# Fitting an antibody to a DUF4254 domain-containing protein

A tryptophan offered its broad indole ring on a helical surface of the target, a DUF4254 domain-containing protein. An antibody Fv was mutated against this surface, each new design being made from the best design so far and compared with it. All structures and outcomes described here were predicted by computation, and none was measured.

Target sequence: MLATARLQLQHLPAHLTRDSWPGQLTILEEALSHLDALDARWQETRAQLPEGTGPGSAAYVDALDAHHAECWSYLDDWACHGRVVLDIQAAARRAPSRPKRPQLPALTSRRSGHGARGR

Starting antibody: VH: QITLKESGPTLVKPTQTLTLTCTFSGFSLSTTGARDSWIRQPPGKALEWLASISGEDMKLNNPSLKSRLTVTKDTSKNQVVLTMTNMDPVDTATYYCARLEFDLEEPDSKEVWGQGTLVTVSS VL: DIQMTQSPSSLSTSVGDRVTITCRASQGIIHKLAWYQQKPGKAPKLLIYAASFLESGVASRFSGSGSGTDFTFTISSLQPEDVATYFCQQKYYGIRTFGQGTKLEIK

Numbering runs sequentially along each chain and follows no antibody scheme. Antibody residues are always marked heavy or light; all others belong to the target.

At the start, heavy Arg35, Ser52, Ser54, Met58 and Leu60 surrounded the tryptophan, target Trp72. Heavy Arg35 also formed a salt bridge with target Asp76, as light Lys32 did with target Asp77.

## Design 1: heavy Ser54→Arg + heavy Phe102→Asn

Heavy Ser54, in CDR-H2, lay against target Trp72, and heavy Phe102, in CDR-H3, covered target Ala79. Replacing both was predicted to diminish binding. The antibody could not be placed reliably, so its new contacts were unknown. Crowding beside the tryptophan or loss of a hydrophobic ring could have been responsible.

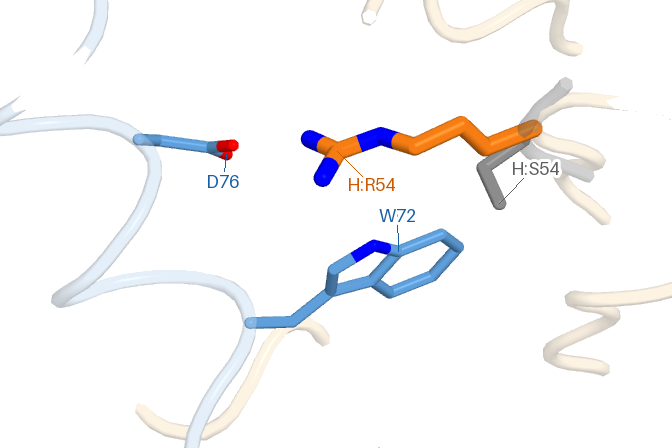
Heavy Ser54→Arg is overlaid on the earlier pose, with the old side chain gray, the new one orange, and target Trp72 and Asp76 blue. Each close-up shows one of several predicted models, with close polar atoms joined by dashes; the discussion ignores those that don't recur across predictions.

## Design 2: light Tyr92→Gln

Light Tyr92, in CDR-L3, only grazed target Ser73 and Tyr74. The glutamine variant was expected to be a stronger binder and became the best design so far. The antibody shifted, and the backbone of light Gln92 hydrogen-bonded to Ser73, although packing on target Arg83 and Ala69 was lost. A slimmer side chain may have let the loop settle closer.

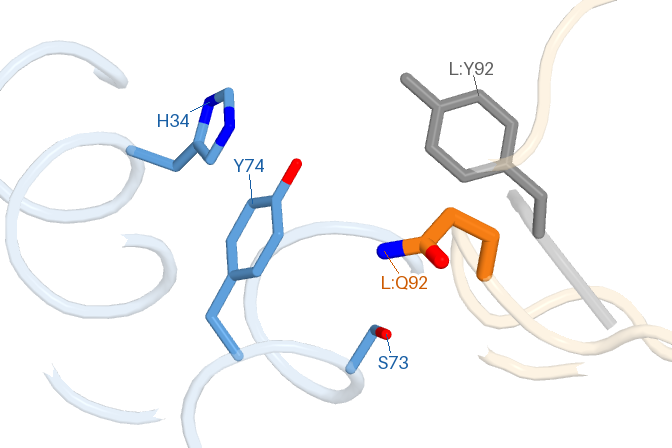
Light Tyr92→Gln is shown with target His34, Ser73 and Tyr74.

## Design 3: light Gly94→Pro

In the same loop, light Gly94 brushed target Ala69 and Ser73. Proline was predicted to diminish binding greatly and was not kept. No dependable pose emerged. Proline restricts the backbone and removes its amide hydrogen, which the loop, as arranged in this design, may have been unable to accommodate.

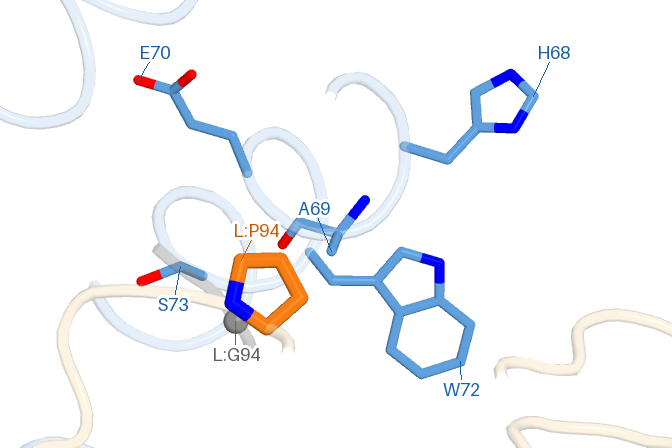
Light Gly94→Pro is overlaid on the earlier pose beside target Ala69, Glu70 and Ser73.

## Design 4: light Phe53→Val + light Arg96→Tyr

Light Phe53, in CDR-L2, rested on target Ser20, while light Arg96, in CDR-L3, had no consistent target partner. This design was expected to be a much weaker binder. Its placement was too uncertain to reveal contacts. Valine's shorter reach may have mattered, or the arginine may have supported the antibody's own loops.

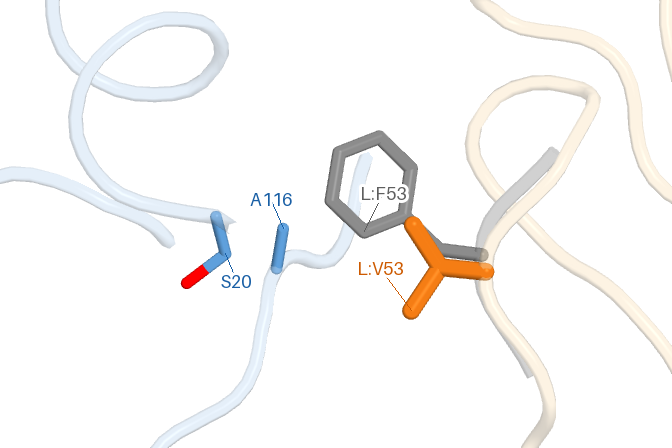
Light Phe53→Val is overlaid on the earlier pose near target Ser20 and Ala116.

## Design 5: heavy Leu60→Pro + heavy Asp103→Asn

Heavy Leu60, in CDR-H2, spanned target Ala69 and Trp72; heavy Asp103, in CDR-H3, made no lasting contact. Together the mutations were predicted to diminish binding. In the shifted pose, proline kept Trp72 but lost Ala69, and asparagine merely skimmed target Arg83. Reduced hydrophobic coverage was a plausible cause, though neither mutation was tested alone.

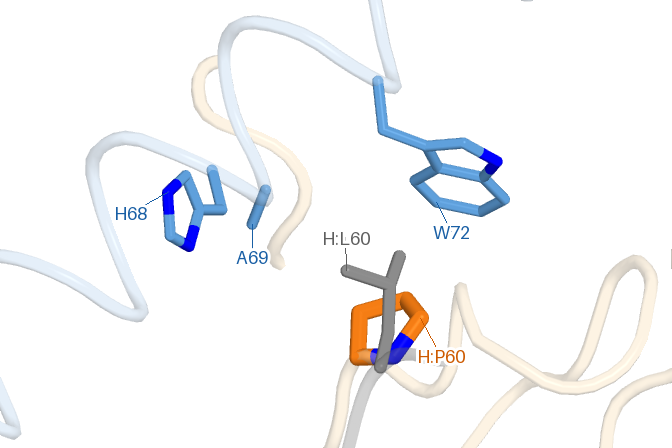
Heavy Leu60→Pro appears with target His68, Ala69 and Trp72.

## Design 6: light Tyr49→Glu

The framework residue light Tyr49 leaned on Arg117, near the target's C-terminus. Glutamate was expected to make a weaker binder. It scarcely reached target His81, the antibody moved, and light Gln92 lost its hydrogen bond to target Ser73. A charged carboxylate probably substituted poorly for a flat packing surface.

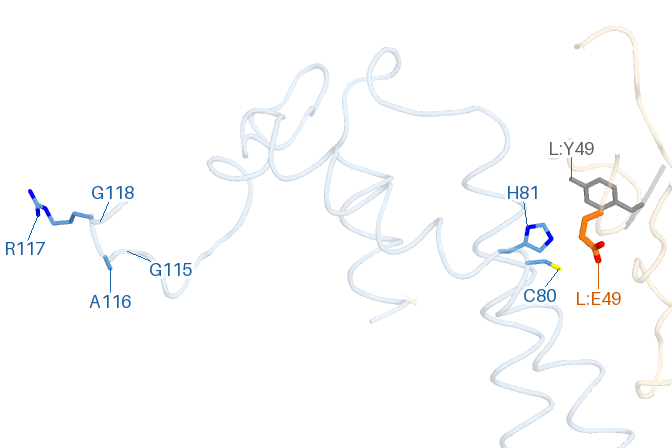
Light Tyr49→Glu is shown with target Cys80, His81 and Arg117.

## Design 7: heavy Arg35→Gln + heavy Leu60→Met

Heavy Arg35, in CDR-H1, lay on target Trp72 and paired with Asp76, while heavy Leu60 touched target Ala69 and Trp72. The prediction was for a weaker binder. Methionine extended its packing to target His68, and glutamine retained Trp72, but a neutral hydrogen bond replaced the salt bridge. Losing that charge pairing may have outweighed the added packing, although the pose also changed.

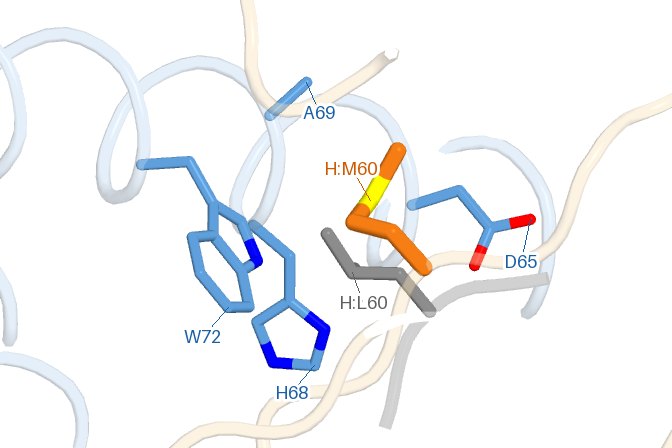
Heavy Leu60→Met is drawn beside target Asp65, His68, Ala69 and Trp72.

## Design 8: heavy Leu104→Pro + light Lys32→His

Heavy Leu104, in CDR-H3, grazed target Arg83. Light Lys32, in CDR-L1, hydrogen-bonded to target Ser73 and formed a salt bridge with Asp77. The pair was predicted to boost binding, and both mutations joined light Gln92 in the best design so far.

Histidine packed against target Ser73 and Tyr74 while hydrogen-bonding to Asp77, and proline still only grazed Arg83. As the pose shifted, heavy Arg35 and Phe102 gained packing on target Asp76. A polar ring may have suited this mixed surface, or proline may have steadied its loop.

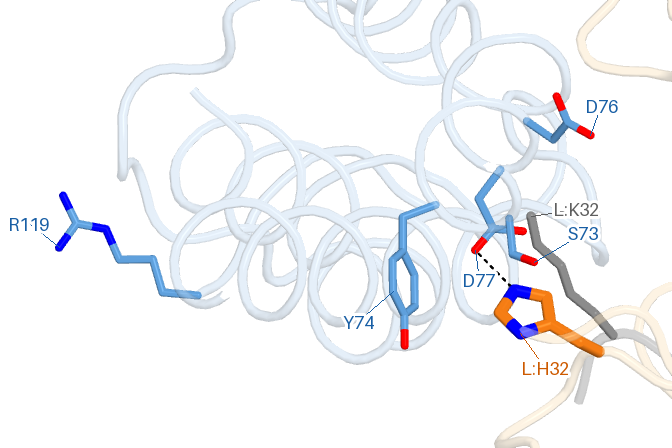
Light Lys32→His is shown with target Ser73, Tyr74, Asp76 and Asp77.

## Design 9: heavy Glu106→Trp + light His31→Arg

Heavy Glu106, in CDR-H3, formed a salt bridge with target Arg18. Light His31, in CDR-L1, touched target Ile27 and hydrogen-bonded to Asp77. These mutations were predicted to diminish binding sharply. The new tryptophan found no stable partner, the arginine lay against target Gly23, and heavy Arg35, Ser52 and Ser54 all lost their packing on target Trp72. Trading polar anchors for bulk may have displaced the antibody.

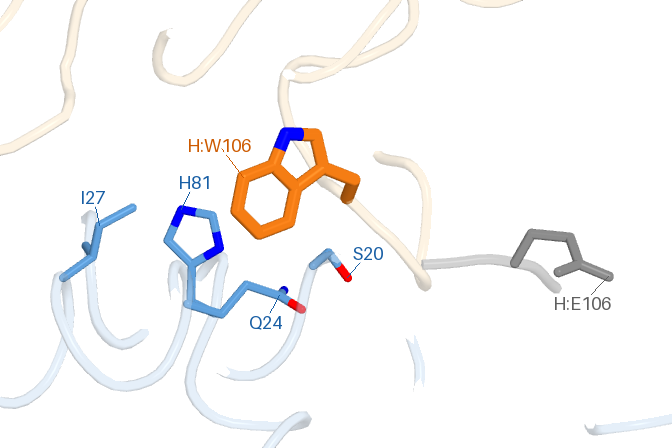
Heavy Glu106→Trp appears near target Ser20, Gln24, Ile27 and His81, with the earlier antibody overlaid on the new pose.

## Design 10: heavy Leu60→Phe + heavy Asp108→Gly

Heavy Leu60 still contacted target Ala69 and Trp72, and heavy Asp108, in CDR-H3, shared a backbone-to-backbone hydrogen bond with target Cys80. The variant was expected to be a stronger binder and became the best design so far.

Phenylalanine kept both contacts and reached target Ala66. Glycine preserved the backbone bond, and light Tyr49 gained packing on Cys80. The ring may have covered the helix more fully, while removing the aspartate side chain may have eased the approach; their contributions could not be separated.

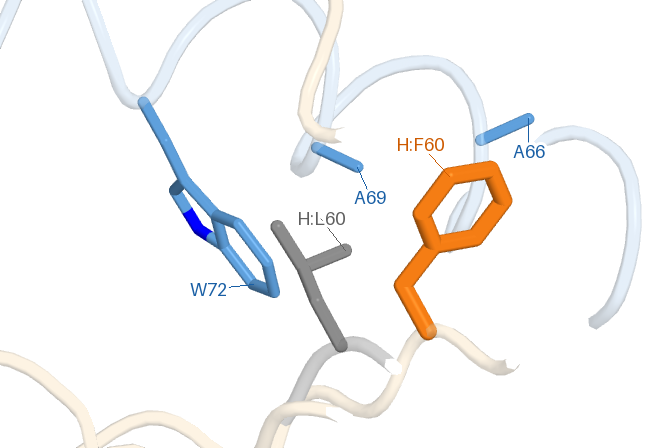
Heavy Leu60→Phe is drawn with target Ala66, Ala69 and Trp72.

## Design 11: heavy Leu100→Arg + light Ile30→Ala

Heavy Leu100, in CDR-H3, made glancing contact with target Asp76, and light Ile30, in CDR-L1, nestled against target His34 and Tyr74. A far weaker binder was predicted. Arginine formed no lasting contact despite the nearby aspartate, and alanine only brushed Tyr74. Lost hydrophobic packing, an unpaired charge, or both could explain the decline.

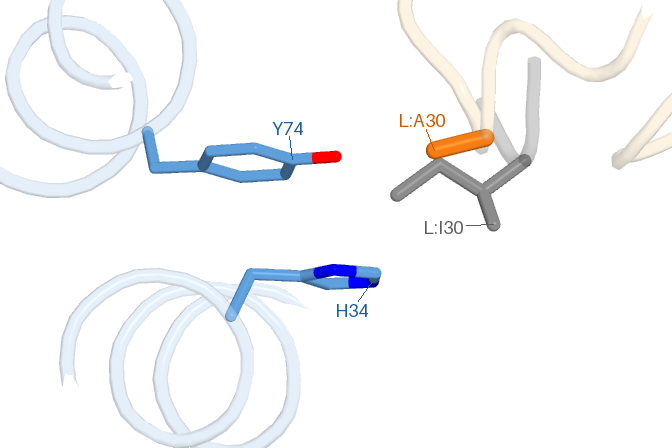
Light Ile30→Ala appears beside target His34 and Tyr74.

## Design 12: heavy Ser52→Gly

Heavy Ser52, in CDR-H2, sat against target Trp72. Removing its side chain was predicted to diminish binding. Glycine no longer held that contact, heavy Phe60 lost target Ala66, and light Lys91 lost its salt bridge to target Asp76. Even this small side chain apparently helped seat the tryptophan.

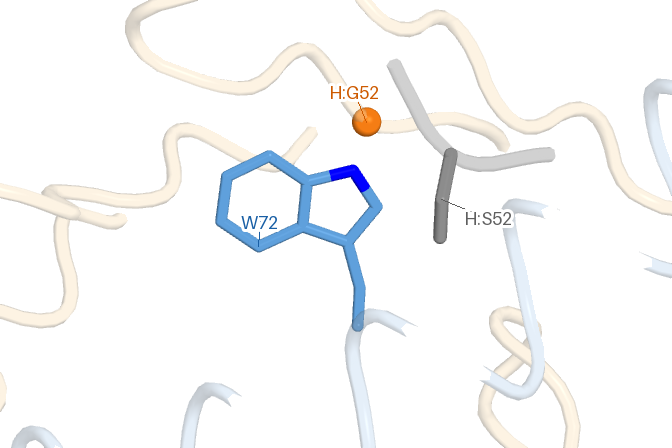
Heavy Ser52→Gly is shown with target Trp72.

## Design 13: heavy Ser52→Phe

The same serine beside target Trp72 was next replaced with an aromatic residue. This design was also expected to be a weaker binder. Phenylalanine did touch Trp72, but heavy Met58, heavy Phe60 and light His32 lost packing on target His68, Ala66 and Ser73, respectively. Together with the glycine result, this suggested a space sized for a small side chain.

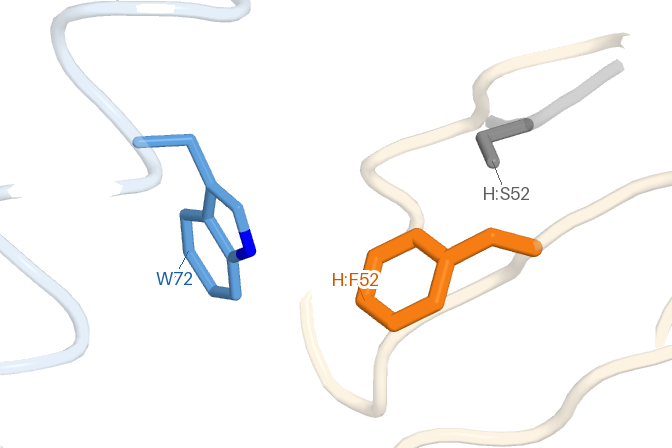
Heavy Ser52→Phe is drawn beside target Trp72.

## Design 14: light Gly94→Pro

Light Gly94 now shared a backbone-to-backbone hydrogen bond with target Ala69. In this background, proline was predicted to leave binding about the same, and glycine was retained. Proline packed against target Ala69 and Glu70, perhaps offsetting the bonds that light Lys91 lost to target Ser73 and Asp76. The contrast with design 3 showed how much a mutation's predicted effect could depend on its surroundings.

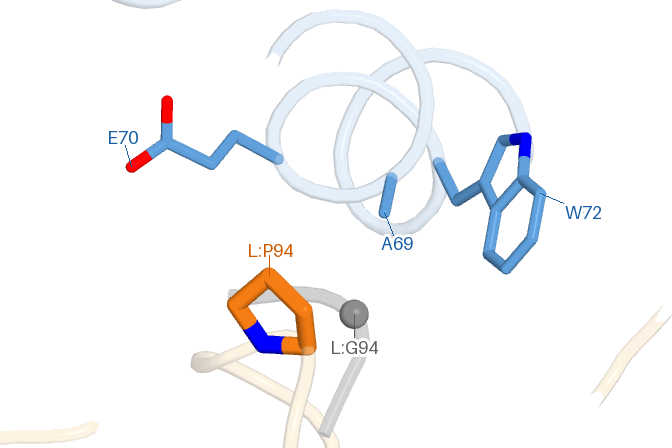
Light Gly94→Pro appears with target Ala69, Glu70 and Trp72.

## Design 15: heavy Met58→Ile

Heavy Met58, in CDR-H2, rested on target His68. The isoleucine variant was expected to be a comparable binder and was not adopted. Isoleucine contacted target Asp65, His68 and Trp72, while light Lys91 lost its backbone hydrogen bond to target Ser73. The gain and loss may have canceled.

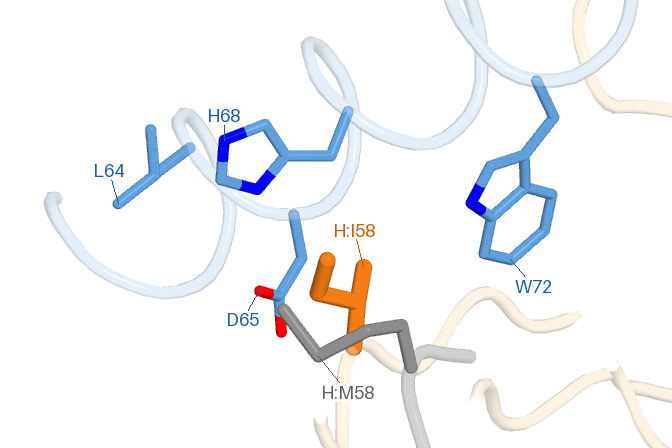
Heavy Met58→Ile is shown with target Leu64, Asp65, His68 and Trp72.

## What the target favored

Design 10 was the best overall and was expected to be a far stronger binder than the starting antibody. It carried heavy Leu60→Phe + heavy Leu104→Pro + heavy Asp108→Gly + light Lys32→His + light Tyr92→Gln, and its interface was modeled with confidence.

Final antibody: VH: QITLKESGPTLVKPTQTLTLTCTFSGFSLSTTGARDSWIRQPPGKALEWLASISGEDMKFNNPSLKSRLTVTKDTSKNQVVLTMTNMDPVDTATYYCARLEFDPEEPGSKEVWGQGTLVTVSS VL: DIQMTQSPSSLSTSVGDRVTITCRASQGIIHHLAWYQQKPGKAPKLLIYAASFLESGVASRFSGSGSGTDFTFTISSLQPEDVATYFCQQKQYGIRTFGQGTKLEIK

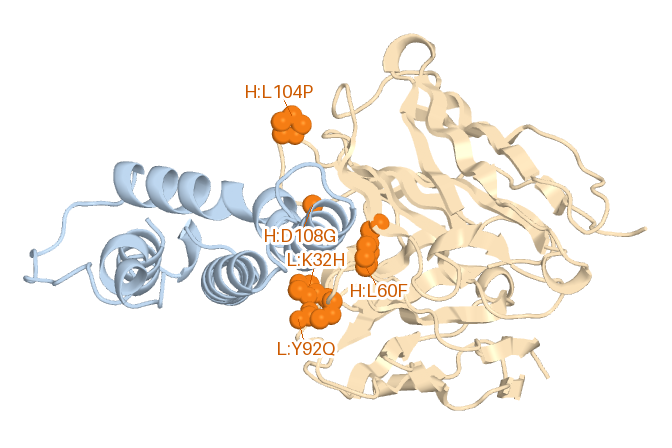
The final complex is shown with the target pale blue, the antibody pale orange, and side chains that differ from the start as orange spheres.

The predictions favored a close-fitting cradle around target Trp72. It combined small serines at heavy 52 and 54, a large hydrophobic residue at heavy 60 reaching target Ala66 and Ala69, and a positive heavy Arg35 paired with target Asp76. Farther along the helix, aromatic heavy Phe102 covered target Ala79 and Cys80, while heavy 108 bonded through its backbone alone.

On the light chain, the favored designs placed hydrophobic Ile30 against target His34 and Tyr74, and histidines at light 31 and 32 within hydrogen-bonding reach of target Asp77. They kept aromatic rings at light 49 and 53. Glutamine at light 92, the only gain traced to a single mutation, ended up hydrogen-bonded to target Tyr74.

The predictions disfavored removing or greatly enlarging the side chain at heavy 52 and placing an acid at light 49. Less directly, the paired mutations argued against trimming hydrophobic contacts, giving up polar anchors, and adding bulk or charge where it found no partner.